Side-chain changes in a nanobody designed against a HEPN domain-containing protein

The target is a HEPN domain-containing protein from Actinomycetes.

Target sequence: MCADRIALAEDFLTTADRLMRSRPPEFRSAISRYYYSMYHAFRAVAYFNEGGDDKESHSALPGAVPRDFPDSAIWQNELKDARSRRNAADYDPYPILPAAWRDVAKDLQSKTPTLLALAGSYLKKRGCKHL

Starting nanobody, numbered sequentially along the chain: QVQLQESGGGLVQAGGSLRLSCAASGITFSGRILAWYRQTPGKQRERIAIIFAGGRTYYVDSVKGRFTISRDDAKNTMYLQMNSLIPEDTAVYYCNLHVYARLTVEEFWGRGTQVTVSS

Structure prediction before any mutation:
């Protein structure tokens, strides 16, 4: 259900924020959790439309965002970028300066609550129950 | 108390330039998404530029290439550089800030600054 997917996205956001506050901060892990928060918010929007296919695909999800979603093209681009940053944070074995990961994590931290709020508002207007 | 104050508006001839500023008190811009809106009489406010905390910017087509949004978080100030102005740019320009809580967004607006472009 749409509300359950938003709740999952909120759980990822909460986890990411906790990782940012740990000592030392867990920037690479936080980047991954912020991405999955955004990812699940987008899935909630994409699958709420009747006839949507529940097939997972990180690469296909940006194109599945409805055109009537607020700033749809902007958020499609932001999701693609966040996926790239998550891939770097999860899989790149080469060291990057901690400040570079902090900056990426802070950027995603600023975007993720915005996307969740927009997704929630969109779903409420479309009749999503229990939001 | 959060307050946003725009400045730099005025009368300018077509082809001219203006730089708008928005200063904030009671809240910091750092880490937040900022935007400029404009409104002509009888029309809905239009968001014309947005800048993310990391510096990525987006523009509506009508201003792309002519307007530049920027931020200086150390001064708690956002800017809009407006070049190659045309009469259709005549509007009240508003500073906008989003503050987020769980699944809610609180928006703050400045009072607006008038920009008038004469032909």
């Amino acid at each position: 259900m749409c509300a359950d997917r938003i709740a999952l996205a909120e759980d990822f956001l909460t986890t990411a924020d906790r990782l940012m506050r740990s000592r030392p901060p867990e920037f690479r892990s936080a980047i991954s959790r912020y991405y999955y928060s955004m990812y699940h918010a987008f899935r909630a929007v994409a699958y709420f439309n009747e006839g949507g296919d529940d097939k997972e695909s990180h690469s296909a999800l940006p194109g599945a965002v409805p055109r009537d979603f607020p700033d749809s093209a902007i958020w499609q681009n932001e999701l693609k970028d966040a996926r790239s940053r998550r891939n770097a944070a999860d899989y790149d074995p080469y060291p990057i300066l901690p400040a570079a990961w902090r900056d990426v994590a802070k950027d995603l931290q600023s975007k993720t609550p915005t996307l969740l709020a927009l997704a929630g508002s969109y779903l409420k207007k479309r009749g999503c129950k229990h939001l | 108390q959060v307050q946003l104050q725009e400045s730099g508006g005025g009368l300018v001839q077509a082809g001219g330039s203006l730089r708008l500023s928005c200063a904030a008190s009671g809240i910091t811009f750092s880490g937040r998404i900022l935007a400029w809106y404009r409104q002509t009489p009888g029309k809905q406010r239009e968001r014309i530029a947005i800048i993310f905390a990391g510096g990525r910017t987006y523009y509506v087509d009508s201003v792309k290439g002519r307007f530049t949004i920027s931020r200086d978080d150390a001064k708690n100030t956002m800017y809009l550089q407006m070049n190659s102005l045309i009469p259709e740019d005549t509007a009240v320009y508003y500073c906008n800030l989003h503050v987020y809580a769980r699944l809610t967004v609180e928006e703050f607006w400045g009072r607006g600054t008038q920009v008038t472009v004469s032909s």

All structures and binding outcomes here are computed predictions, and none is measured experimentally.

The first variant, Gly54Thr + His98Thr + Arg102Gly, makes the modelled interaction much weaker than in the starting nanobody, which is the initial reference. In the reference, the backbone of CDR2 residue Gly54 hydrogen-bonds to target Asp107. In CDR3, His98 has no stable contact and Arg102 only grazes target Glu10. The variant cannot be placed reliably on the target, and no single change can be blamed.

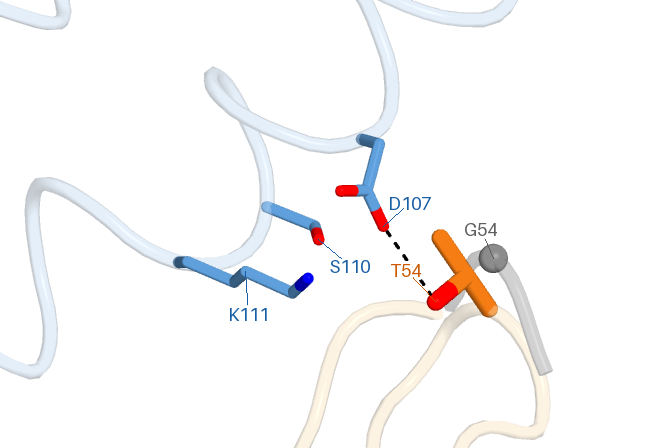
Gly54Thr, with the old residue in gray, the new side chain in orange and target Asp107, Ser110 and Lys111 in blue. Only one of the repeated predictions is pictured each time, with dashes for its possible hydrogen bonds; the text follows the consensus of the predictions, so the two can differ.

With Tyr58Met, the modelled interface deteriorates sharply. Tyr58, in CDR2, rests against target Ile74 and Glu78 and hydrogen-bonds to Asn77 and Glu78. Methionine keeps some hydrophobic bulk but has neither ring nor hydroxyl, which may be why no clear binding mode remains.

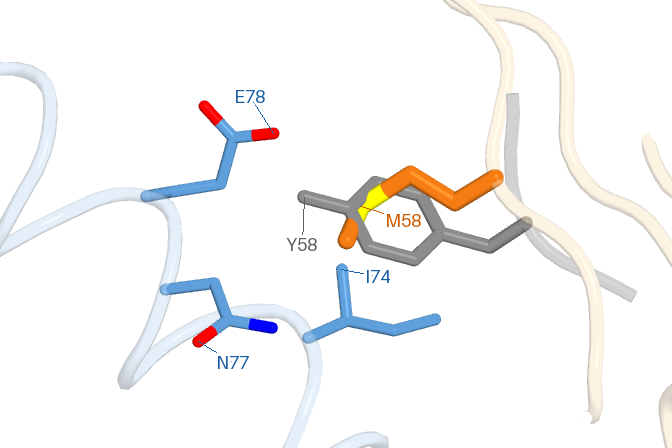
Tyr58Met beside target Ile74, Asn77 and Glu78.

Arg56Lys weakens the modelled interaction. Arg56, also in CDR2, forms salt bridges with target Glu78 and Asp81 while lying near the like charges of Arg85 and Lys111. Lysine retains the charge but gives no dependable placement, suggesting that the reach or hydrogen-bonding geometry of arginine's guanidinium group also matters.

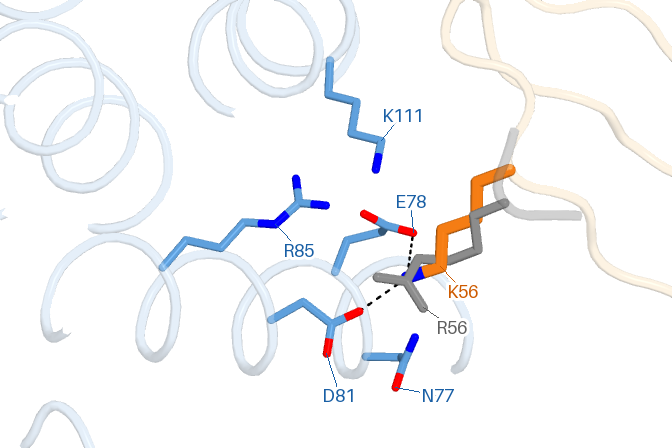
Arg56Lys with target Glu78, Asp81, Arg85 and Lys111.

Tyr58Thr leaves the modelled interaction far weaker. Threonine has a hydroxyl, but is probably too short to carry it to target Asn77 and Glu78 or to cover Ile74 as tyrosine does. The nanobody's position on the target becomes uncertain.

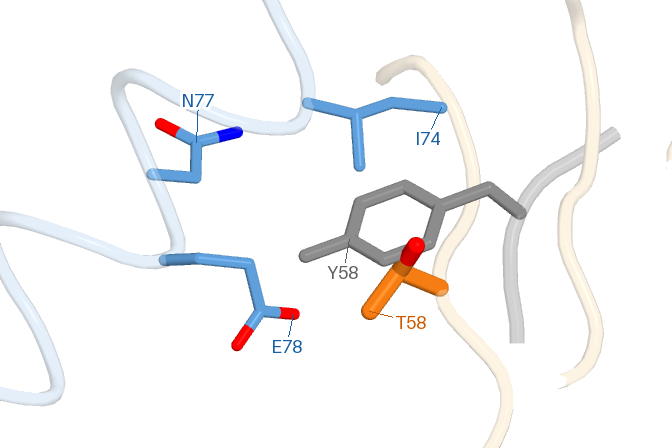
Tyr58Thr near target Ile74, Asn77 and Glu78.

For Ile33Asn + Arg56Ser + Thr104Lys, the modelled interface deteriorates greatly. In the reference, Ile33 of CDR1 packs against target Thr114, and Thr104 of CDR3 brushes target Ala117. Serine cannot form the salt bridges of binder Arg56, a plausible reason why no well-defined complex emerges, although the other changes may contribute.

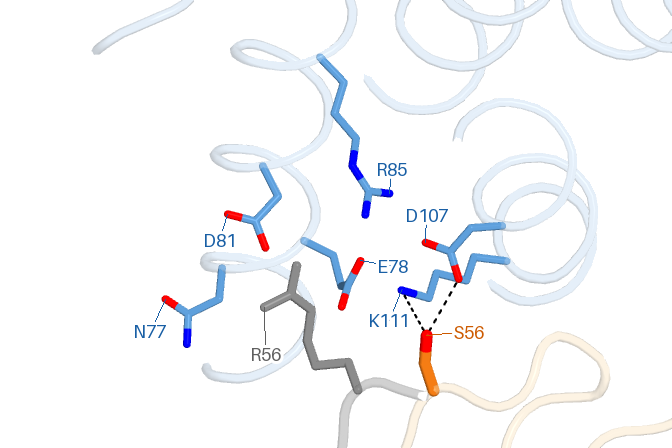
Arg56Ser among target Glu78, Asp81, Arg85 and Lys111.

Gly54Ser + Tyr58Met + Tyr100Gln gives a much weaker modelled interaction. The variant, whose contacts cannot be assigned, adds a side chain near target Asp107 and removes the CDR3 ring that lies on target Pro113, Thr114 and Ala117. Tyr58Met alone already causes a large loss, so this says little about its companions.

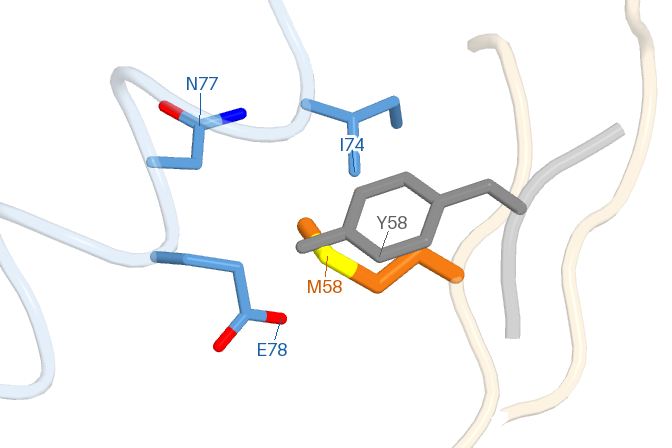
Tyr58Met with target Ile74, Asn77 and Glu78.

With Gly54Ser + Arg56Leu + Tyr100Phe, the modelled interaction again gets far weaker, and no reliable pose is found. Phenylalanine keeps the ring that meets target Pro113, Thr114 and Ala117 in the reference, whereas leucine offers no charge to target Glu78 and Asp81. Losing arginine is the likelier cause, though it is not isolated here.

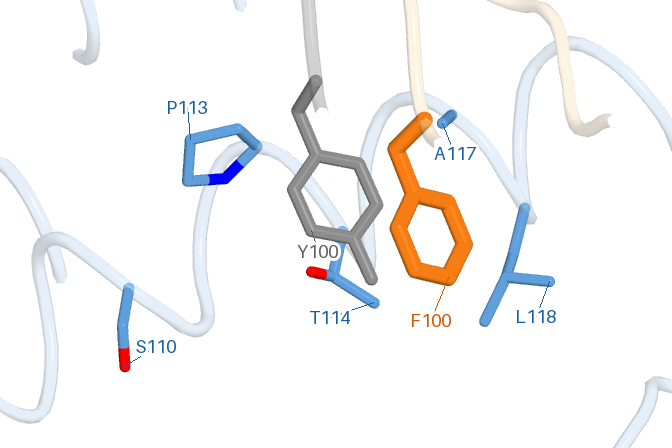
Tyr100Phe beside target Pro113, Thr114 and Ala117.

Arg102Asp causes the modelled interface to deteriorate. The CDR3 arginine makes only marginal contact with target Glu10, but aspartate would bring a like charge toward that carboxylate. Repulsion is a reasonable inference, although the variant's placement is too uncertain to show it.

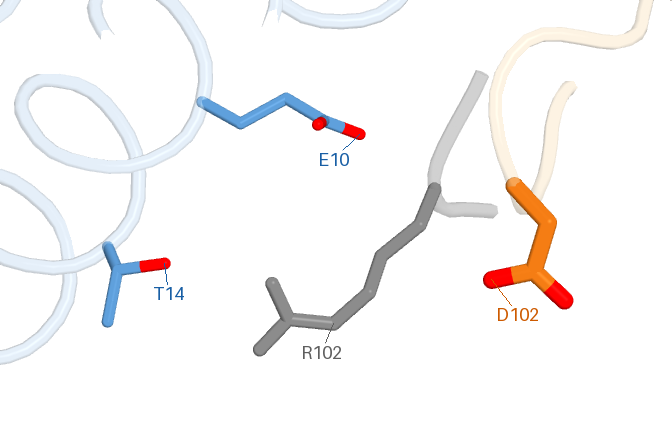
Arg102Asp near target Glu10 and Thr14.

Ile33Leu + Phe52Val + Leu103Ile greatly weakens the modelled interaction. Phe52 of CDR2 nestles against target Ile74, Trp75, Glu78 and Lys111, a surface that valine is probably too small to cover. Leu103 of CDR3 lightly touches target Ile6, Glu10, Leu116, Ala117 and Leu131. The variant has no convincing binding mode, and the missing ring is a stronger suspect than either exchange between leucine and isoleucine.

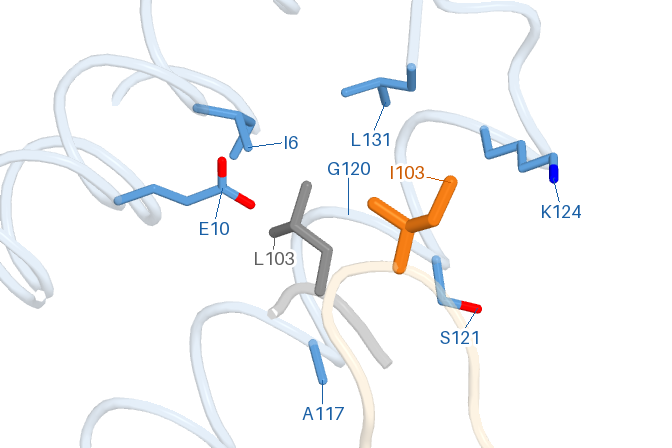
Leu103Ile with target Ile6, Glu10, Ala117 and Leu131.

Under Gly31Tyr + Ile33Tyr + Leu103Tyr, the modelled interaction gets weaker. Gly31 of CDR1 originally skims target Ser110, while binder residues 33 and 103 face target Thr114 and the patch around Leu116, respectively. The larger rings may crowd these sites, but without a trustworthy pose this remains conjecture.

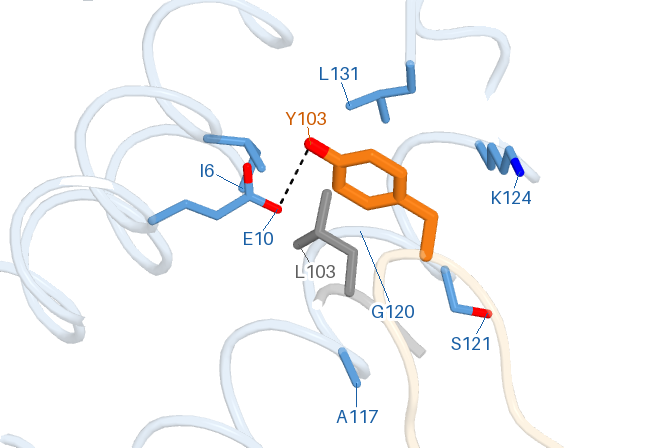
Leu103Tyr near target Ile6, Glu10, Ala117 and Leu131.

Tyr58Gly makes the modelled interface deteriorate severely. Glycine removes the side chain that engages target Ile74, Asn77 and Glu78, and the complex becomes ill defined. Together with methionine and threonine, it suggests that this position needs tyrosine's combination of a flat ring and a far-reaching hydroxyl.

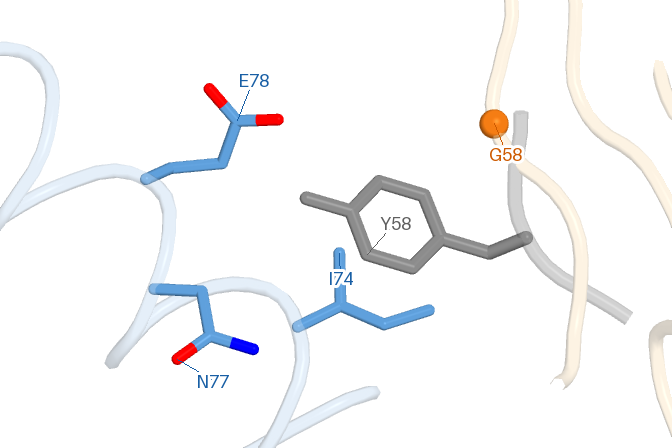
Tyr58Gly beside target Ile74, Asn77 and Glu78.

Tyr100Ile makes the modelled interaction much stronger, and this variant becomes the reference. Isoleucine packs against target Pro113, Thr114 and Ala117, just as tyrosine does, while binder Ile33 gains contact with target Trp75. A compact, branched side chain may fit this helical surface better and let neighboring residues settle closer. The unchanged partners at position 100 do not themselves explain the size of the gain.

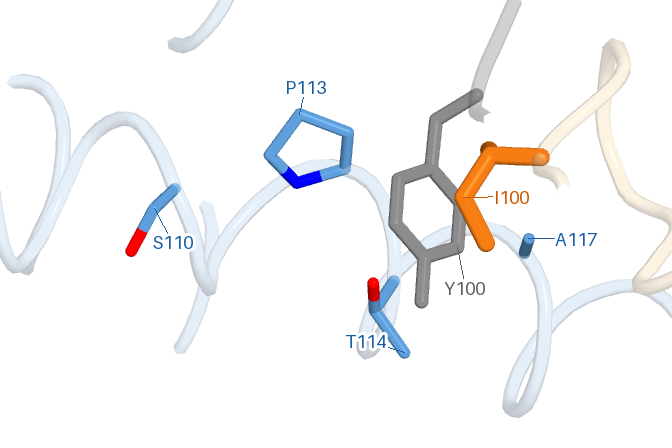
Tyr100Ile with target Ser110, Pro113, Thr114 and Ala117.

With Ile33Leu + Thr57Ala + Thr104Asp added, the modelled interface improves, and these changes join Tyr100Ile in the reference. Leu33 loses the packing against target Trp75 and only grazes Thr114. CDR2 position 57 has no stable contact before or after. Asp104 keeps threonine's light contacts with target Ala117 and Lys124 and adds one with Ser121.

Elsewhere, binder Leu103 now packs against target Glu10 and forms a backbone hydrogen bond to target Lys124, and binder Arg56 is no longer close to target Arg85. The gain may therefore come from a better-seated CDR3 and less repulsion, but it cannot be credited to any one change.

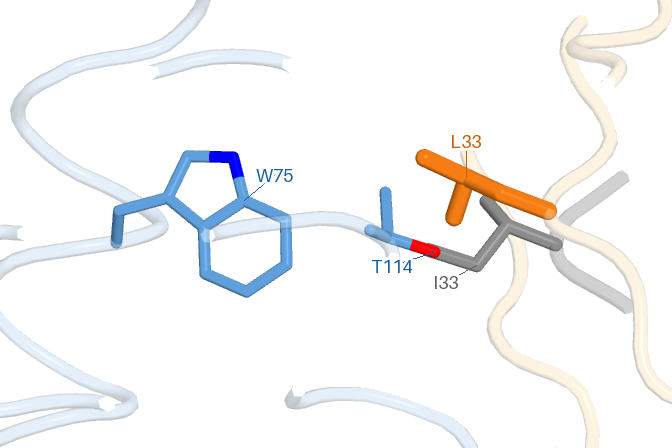
Ile33Leu near target Trp75 and Thr114.

Ala53Pro + His98Arg + Ala101Gly yields a far weaker modelled interaction than this reference. In CDR3, His98 brushes target Leu118, whereas Arg98 forms a salt bridge with target Asp71. Binder position 53 loses its slight contact with target Ser110, and position 101 still grazes target Ala117. Meanwhile, binder Phe52 stops packing against target Glu78, and binder Arg56 loses its salt bridges to Glu78 and Asp81. The new ion pair apparently cannot compensate for this disruption of CDR2.

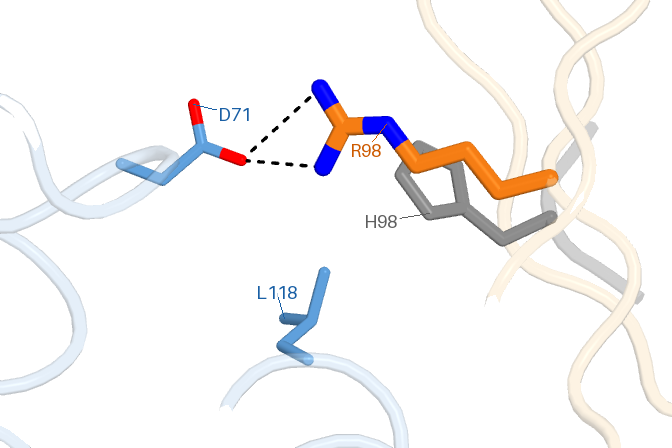
His98Arg with target Asp71 and Leu118.

Ala53Pro alone leaves the modelled interaction essentially unchanged and is not carried forward. Proline at this CDR2 position packs against target Ser110, which alanine hardly reaches, without evident benefit. The preceding loss therefore probably involves His98Arg, Ala101Gly or their combination with proline.

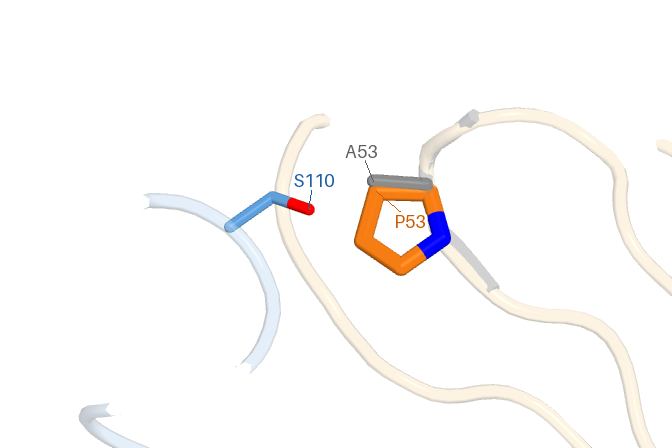
Ala53Pro beside target Ser110.

The best design overall carries Ile33Leu + Thr57Ala + Tyr100Ile + Thr104Asp. Its modelled interaction is much stronger than that of the starting nanobody, and its interface is predicted with confidence.

Final sequence: QVQLQESGGGLVQAGGSLRLSCAASGITFSGRLLAWYRQTPGKQRERIAIIFAGGRAYYVDSVKGRFTISRDDAKNTMYLQMNSLIPEDTAVYYCNLHVIARLDVEEFWGRGTQVTVSS

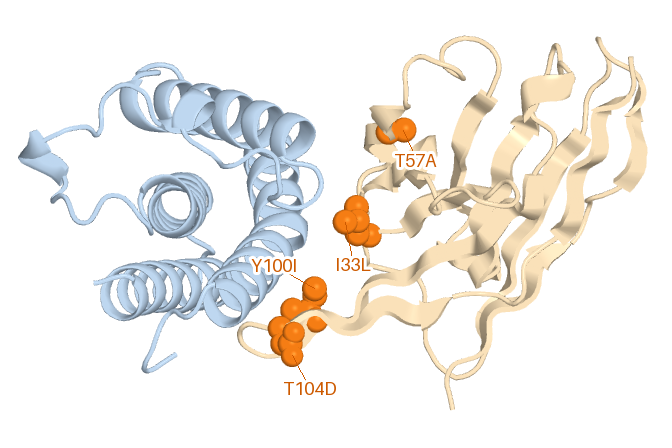
The final complex, with the target in pale blue, the binder in pale orange and the side chains that differ from the start as orange spheres.

Against this target, the predictions favor an aromatic and charged anchor in CDR2. Binder Phe52 covers target Ile74, Trp75, Glu78 and Lys111. Binder Tyr58 supplies a ring for target Ile74 and hydrogen bonds for Asn77 and Glu78. Binder Arg56 pairs with target Glu78 and Asp81, while framework Arg47 pairs with target Asp71.

In CDR3, the predictions favor aliphatic side chains, most clearly Ile100 against target Thr114 and Ala117. In the final model, binder Val105 rests on target Ala117 and Leu118, and binder Arg102 forms a salt bridge with target Glu10. Binder Leu103 lies against target Ile6, Glu10, Leu116, Gly120 and Leu131, with backbone hydrogen bonds to Ser121 and Lys124. The binder's Leu33, Ala57 and Asp104 are supported only as a set.

The predictions disfavor replacing the binder's Tyr58, exchanging Arg56 even for lysine, and placing an acid at position 102. Less directly, the combined changes argue against shrinking Phe52, introducing tyrosines together at positions 31, 33 and 103, and gaining a salt bridge at the expense of the CDR2 contacts.